Scientist: Which surface does the binder cover? The target is a STAS/SEC14 domain-containing protein from Hymenobacter, possibly just one domain of it, and the binder is a 65-residue minibinder.

Target sequence: MAFSPQHTRLYFENAVGRLLEVAAPFNCAIVQYKPGKRNFEEMQAFLTHTRQLLVSRNWYKILNDQRDMTAFSEQERQWIAEHWLNASPKGTPLHHVAVLLSHDVFARLSMNLIINEARELGLVYRLFEEEASATAWLQQLR

Starting binder: MRDDDDDDDEEEEESAEKLREYIRMAQRFLAIIRRGGDRGDDDRALQLKLLQEFLEALIEFLRRQ

Predicted complex (target, then binder):
């Protein structure tokens, strides 16, 4: 039986976004950003819970839905680089992130800065305009 | 009262700070493009399209100030 989006479960939610889990056979975290200005401590909590989910499930697939996201601030980008991108222990699966591009061009630019740093660390990030294409790519991964 | 400098000071400072932030992001993005010119074939077309869209959006932002 094919999986269904209806079997998606909410793992964590705050003002920054919603973190959903999609269990087998997908084994994917869905990160959905909400519109609007973000509180920095809530941003840290959101990404910390995302890491906790991935580690606890030993998952490596992320659908990063940024369609409603506003641009990352400089402070947010610095924190992500220091604490999110560099936090993967050796021997864990290399994260594969499908990014659904924001409707806001400034947000897309701010995400591209992060992607450049992620790629220098060997992380796999791909950009998509369509959800179906992003989902299809993640489904092709082993 | 159509215009009031006291009420507009906070809005002008907020807009100026946003513009400075956008310029800093653009400078970093341009540096990335220059360093990675012959790499990352998969995303190069998207990077160039994003640069074009960013410049158009920045021009529109400036026209509304």
């Amino acid at each position: 039986m094919a999986f269904s989006p209806q079997h998606t479960r909410l793992y964590f939610e705050n003002a920054v976004g919603r973190l959903l889990e999609v269990a087998a056979p997908f084994n994917c975290a869905i990160v959905q950003y909400k519109p609007g200005k973000r509180n920095f401590e809530e941003m840290q909590a959101f990404l910390t819970h995302t890491r906790q989910l991935l580690v606890s499930r030993n998952w490596y697939k992320i659908l990063n839905d940024q369609r409603d996201m506003t641009a990352f601030s400089e402070q947010e980008r610095q924190w992500i680089a220091e604490h999110w991108l560099n936090a993967s222990p050796k021997g864990t699966p290399l994260h594969h992130v499908a990014v659904l591009l924001s409707h806001d061009v400034f947000a897309r630019l701010s995400m591209n800065l992060i992607i450049n740093e992620a790629r220098e660390l060997g992380l796999v990030y791909r950009l998509f305009e369509e959800e179906a294409s992003a989902t299809a790519w993640l489904q092709q991964l082993r | 009262m159509r215009d009031d400098d006291d009420d507009d000071d906070e809005e002008e400072e907020e807009s100026a700070e946003k513009l400075r932030e956008y310029i800093r992001m653009a400078q970093r993005f341009l540096a990335i493009i220059r360093r990675g010119g012959d790499r990352g074939d998969d995303d190069r077309a998207l990077q160039l399209k994003l640069l074009q869209e960013f410049l158009e959006a920045l021009i529109e932002f400036l026209r509304r100030q």

Colleague: A mostly helical patch, where the target's F106, L109 and L113 form a hydrophobic strip bordered by the charged E74, R77, R108 and R119. Two binder helices lie across it. All structures and binding effects here are inferred by computation, not observed. Each candidate is compared with the parent, the best design up to that point.

Scientist: How would you characterise swapping the binder's R to Q at position 24 and R to Y at position 28?

Colleague: Predicted binding suffers. In the parent, both arginines of the first helix form salt bridges with the target's E74, and R28 also rests against L113. The candidate has no reliable placement. Losing both positive charges beside E74 may be the cause, but I can't separate the swaps, and neither is kept.

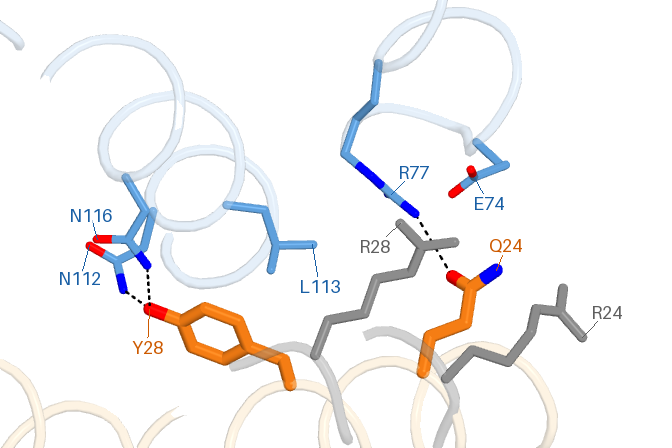
R to Q at 24 and R to Y at 28 near the target's E74 and L113, with old side chains gray, new ones orange and target residues blue. The close-ups each come from a single predicted structure, whose polar contacts are dashed; the discussion ignores those that don't recur across predictions.

Scientist: What does D to I at position 6 do?

Colleague: It leaves predicted binding about the same. This position, in the acidic stretch that begins the first helix, makes no lasting contact with the target as either residue. The parent stays.

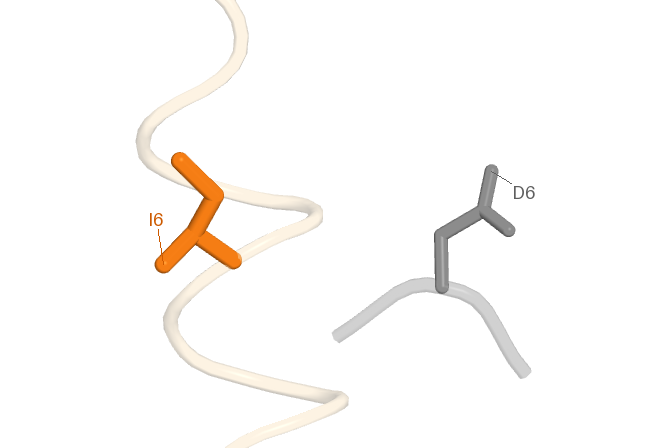
D to I at 6, with the old binder laid onto the new pose and no target residue close enough to draw.

Scientist: Would R to A at position 35 with D to A at position 43 make a stronger or weaker candidate?

Colleague: Neither; it seems equivalent in the prediction. R35 only grazes the target's N116, while D43, on the second helix, forms a salt bridge with R119. The alanines give up both contacts, which suggests this edge contributes little. They aren't carried forward.

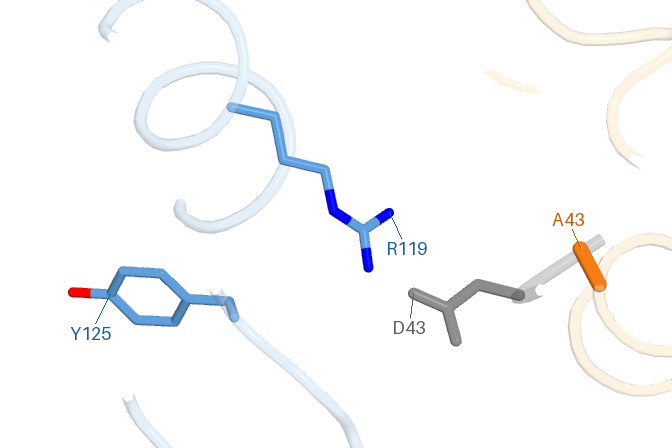
D to A at 43, with the target's R119 and Y125.

Scientist: Does R to K at position 35 improve binding?

Colleague: No, it's predicted to be roughly neutral. Lysine trades the glancing contact with N116 for a salt bridge with the target's E120. Exposed charge pairs compete with water, which may be why this one brings no gain. R35 stays.

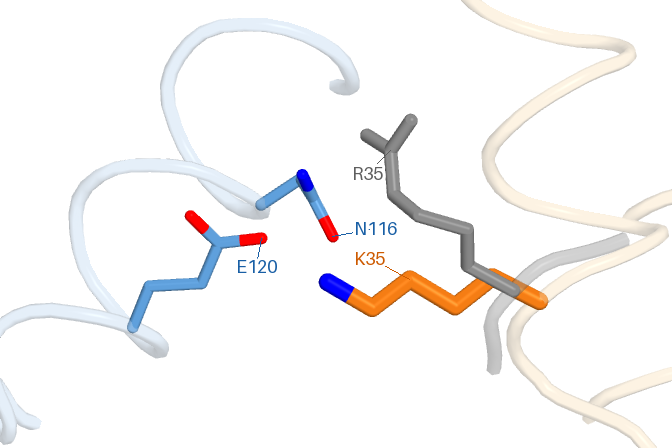
R to K at 35, with the target's N116 and E120.

Scientist: How about L to Y at position 50?

Colleague: Predicted binding is about unaltered, though with some doubt. L50, on the second helix, nestles against the target's R108, L109 and N112. The tyrosine candidate has no dependable pose, so I can't say the larger ring fits there. The parent keeps leucine.

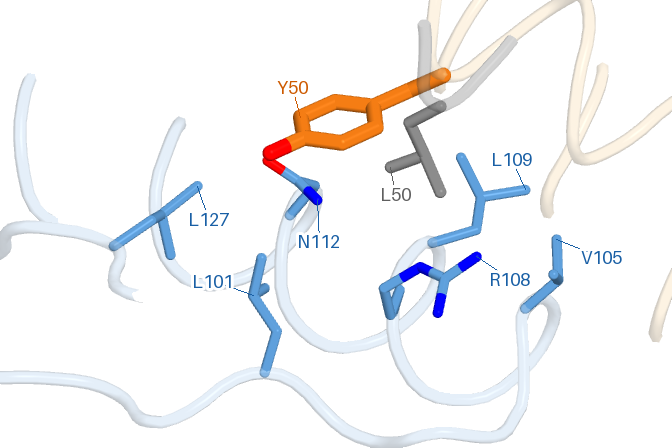
L to Y at 50, with target residues including R108, L109 and N112.

Scientist: Explain the effect of E to I at position 53 with A to I at position 57.

Colleague: The pair impairs predicted binding. E53 forms a salt bridge with the target's R108, and the small A57 sits against F106. The candidate's placement is uncertain. Losing the charge pair, crowding F106 or both could be responsible, and the swaps are dropped.

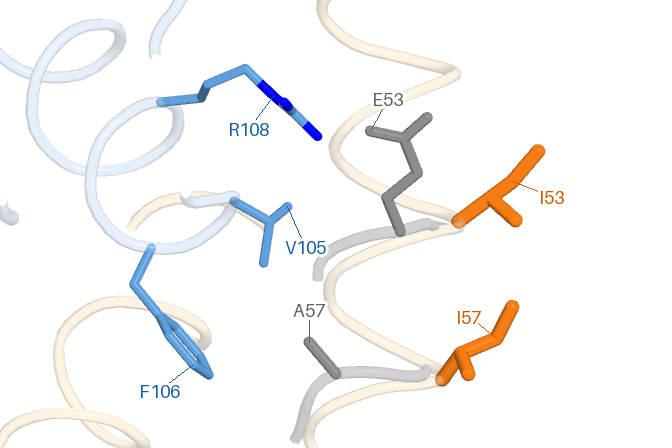
E to I at 53 and A to I at 57, laid onto the parent's pose, with the target's V105, F106 and R108.

Scientist: Is the candidate with F to K at position 54 stronger or weaker?

Colleague: Weaker, by the prediction. F54 lies against the target's F106 and L109, and with lysine no clear binding position emerges. A charged side chain is presumably a poor substitute for a broad nonpolar ring on that strip. F54 stays.

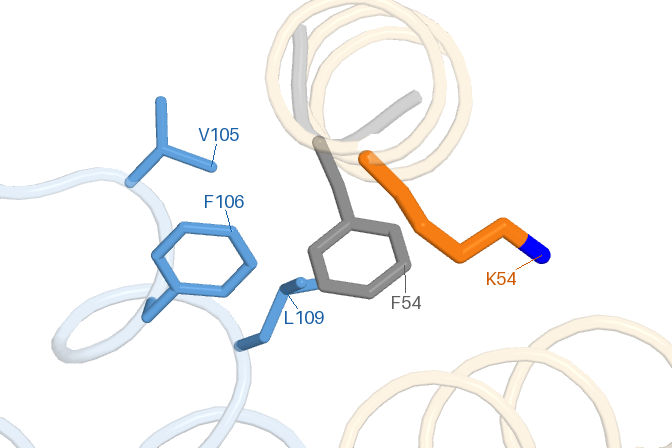
F to K at 54, with the target's V105, F106 and L109.

Scientist: Does R to L at position 28 help?

Colleague: Yes, predicted binding improves. Leucine gives up the salt bridge with the target's E74 but keeps the contact with L113. A compact hydrophobic side chain probably suits that neighbour better, while R24 remains to pair with E74. This candidate becomes the parent.

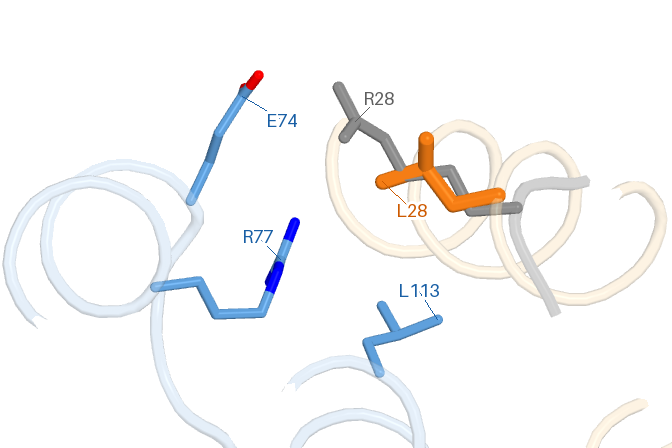
R to L at 28, with the target's E74, R77 and L113.

Scientist: How would you characterise E to L at position 21?

Colleague: Predicted binding suffers badly. E21, on the first helix, only brushes the target's F72, S73 and E74, yet the leucine candidate can't be placed reliably. That spot, where a loop enters a helix, may prefer a polar partner, though such light contacts hardly explain so large a loss. E21 stays.

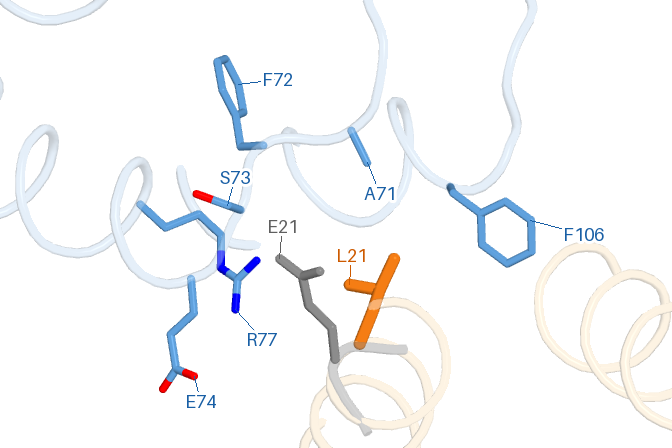
E to L at 21, laid onto the parent's pose, with target residues including F72, S73 and E74.

Scientist: What does A to K at position 57 do?

Colleague: It greatly impairs predicted binding. Alanine fits close against the target's F106, whereas lysine leaves the pose unresolved. The earlier candidate with isoleucine here also lost ground, so room may be limited, and charge beside the ring could add to the cost. The parent is unchanged.

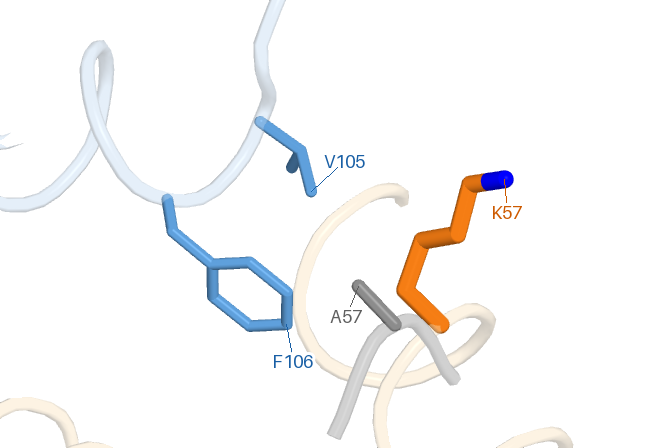
A to K at 57, with the target's V105 and F106.

Scientist: Would Y to L at position 22 with R to K at position 35 be stronger or weaker?

Colleague: Much weaker, the prediction suggests. In this parent, Y22 leans on the target's F106 and R35 pairs with E120; the candidate has no trustworthy pose. Lysine at 35 was neutral alone, which points toward leucine at 22, but that was on a different parent. Neither swap is kept.

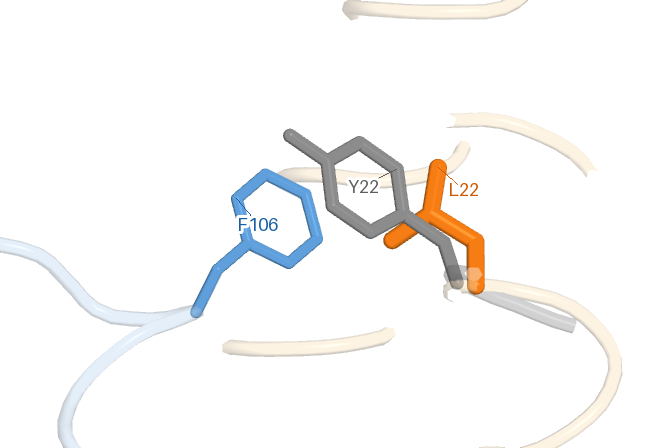
Y to L at 22, with the target's F106.

Scientist: Does R to E at position 24 improve binding?

Colleague: No, it makes predicted binding far worse. R24 lies along the target's E74 and forms a salt bridge with it. With glutamate, the binder finds no settled position, plausibly because attraction turns into repulsion. The earlier candidate with glutamine here also lacked this charge and fared worse. R24 stays.

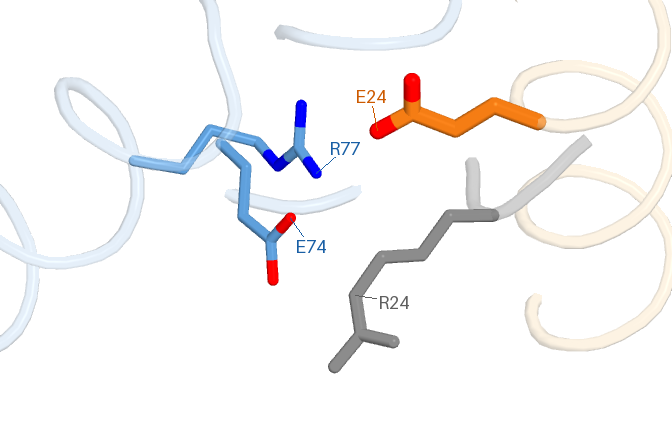
R to E at 24, with the target's E74 and R77.

Scientist: What is the effect of E to R at position 10 with R to F at position 44?

Colleague: Predicted binding suffers heavily. Neither E10, on the first helix, nor R44, on the second, has a consistent contact with the target, yet the candidate's pose becomes uncertain. The contacts don't explain this, and the pair is discarded.

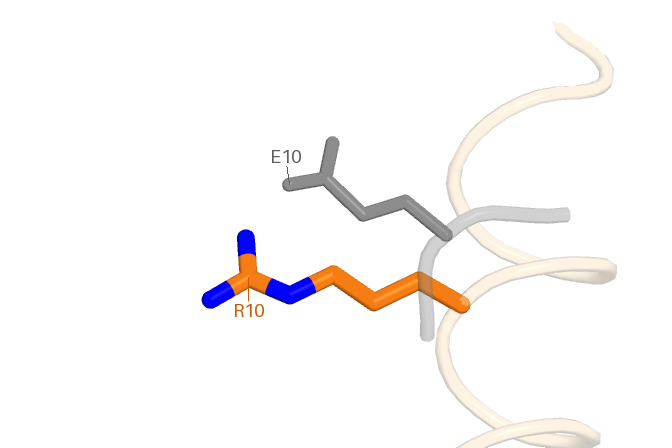
E to R at 10, with no target residue close enough to draw.

Scientist: Explain what L to N at position 46 does.

Colleague: It greatly enhances predicted binding. Neither leucine nor asparagine at this second-helix position keeps in touch with the target, so contacts offer no explanation. The polar residue might change how the binder's own helices settle, but that is a guess. This is the new parent, carrying L28 and N46.

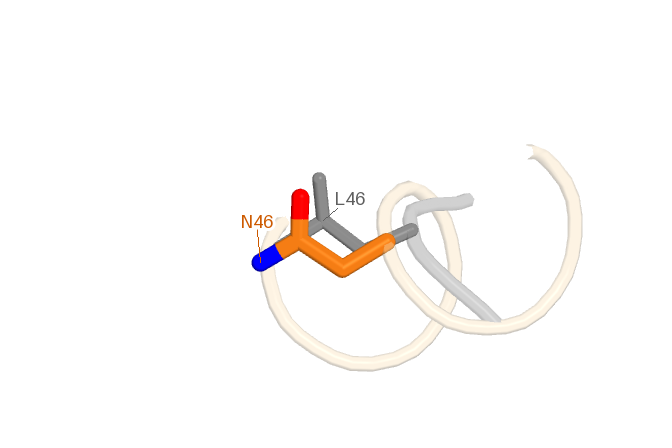
L to N at 46, with no target residue close enough to draw.

Scientist: Would Y to N at position 22 with F to L at position 61 be stronger or weaker?

Colleague: Stronger, it seems from the prediction. N22 still rests on the target's F106, and L61 skims it as F61 did. Elsewhere, the binder's E21 gains contact with E74, F54 with V105, and L58 with F106. The smaller side chains may let the helices sit closer, although leucine at 22 was in a losing pair, so size alone is unlikely to explain it. Neither swap can take sole credit, and both enter the parent.

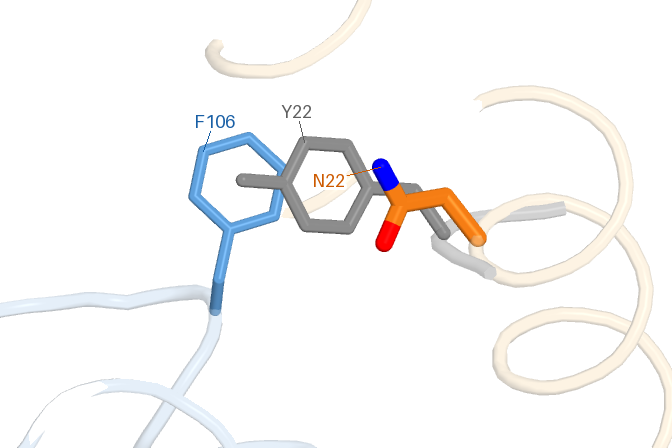
Y to N at 22, with the target's F106.

Scientist: Does F to L at position 54 with A to M at position 57 improve binding?

Colleague: No, predicted binding is far worse. F54 now spans the target's V105, F106 and L109, with A57 against F106, and the candidate has no convincing placement. Leucine may cover too little, or methionine may take too much room. Both ideas fit the earlier swaps at these positions, and the parent stands.

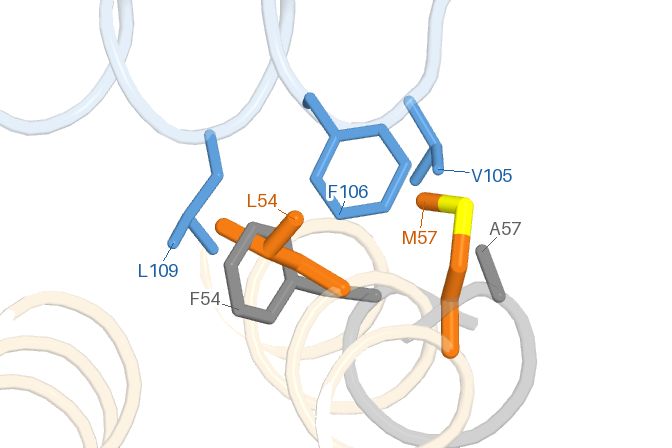
F to L at 54 and A to M at 57, laid onto the parent's pose, with the target's V105, F106 and L109.

Scientist: How would you characterise D to T at position 8 with F to Q at position 29?

Colleague: Predicted binding suffers severely. Position 8 stays clear of the target either way. F29 covers the target's L109, N112 and L113; glutamine keeps L109 and hydrogen bonds to N112, but loses L113. The binder's Q47 also gains a hydrogen bond to N112, while F54 loses V105 and E21 loses its contact with E74, including a backbone hydrogen bond. The new polar contacts probably can't repay the lost packing, though the swaps aren't tested separately. Neither is kept.

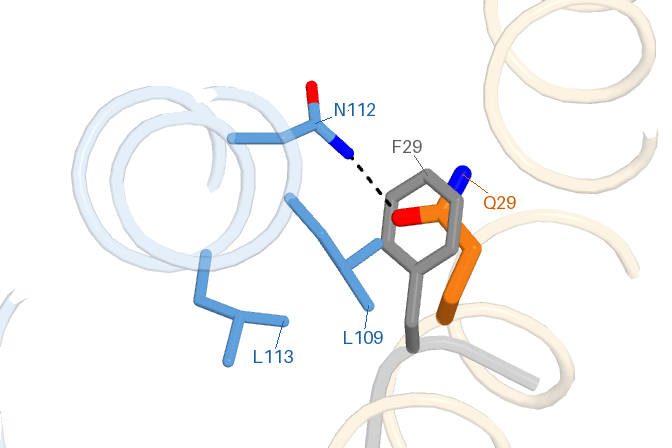
F to Q at 29, with the target's L109, N112 and L113.

Scientist: Which design comes out best overall?

Colleague: The one with R to L at 28, L to N at 46, Y to N at 22 and F to L at 61. It is predicted to bind far better than the start, with a confidently modelled interface.

Its sequence is: MRDDDDDDDEEEEESAEKLRENIRMAQLFLAIIRRGGDRGDDDRANQLKLLQEFLEALIELLRRQ

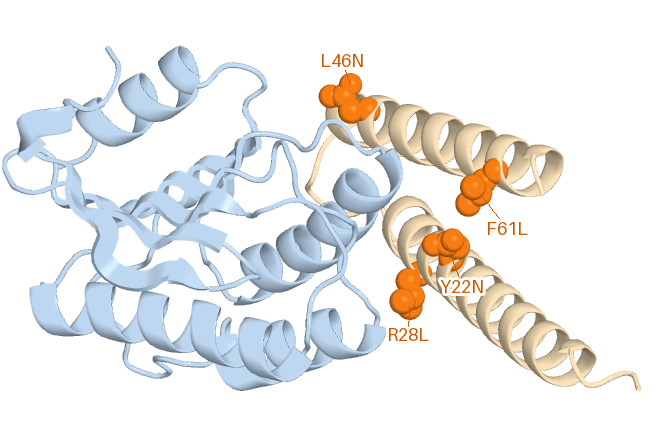
The whole final complex, with the target pale blue, the binder pale orange and side chains that differ from the start as orange spheres.

Scientist: So what does this target want from a binder?

Colleague: The predictions favor nonpolar cover for its hydrophobic strip: the binder's F54 over V105, F106 and L109, F29 over L109 and L113, and L28 against L113. M25, I32, L50 and L58 extend that cover, though the candidates say little about alternatives there. Around F106, they favor a small A57, and N22 together with L61.

At the edges, they favor a positive R24 for the target's E74 and a polar E21 to hydrogen bond with its backbone, despite the nearby like charge. E53 pairs with R108, although its value isn't isolated. Salt bridges to R119 and E120 appear optional, while N46 is favored without a lasting target contact.

Avoid a negative charge at 24, leucine at 21, lysine at 54 or 57, and probably any bulk at 57 or a polar replacement for F29.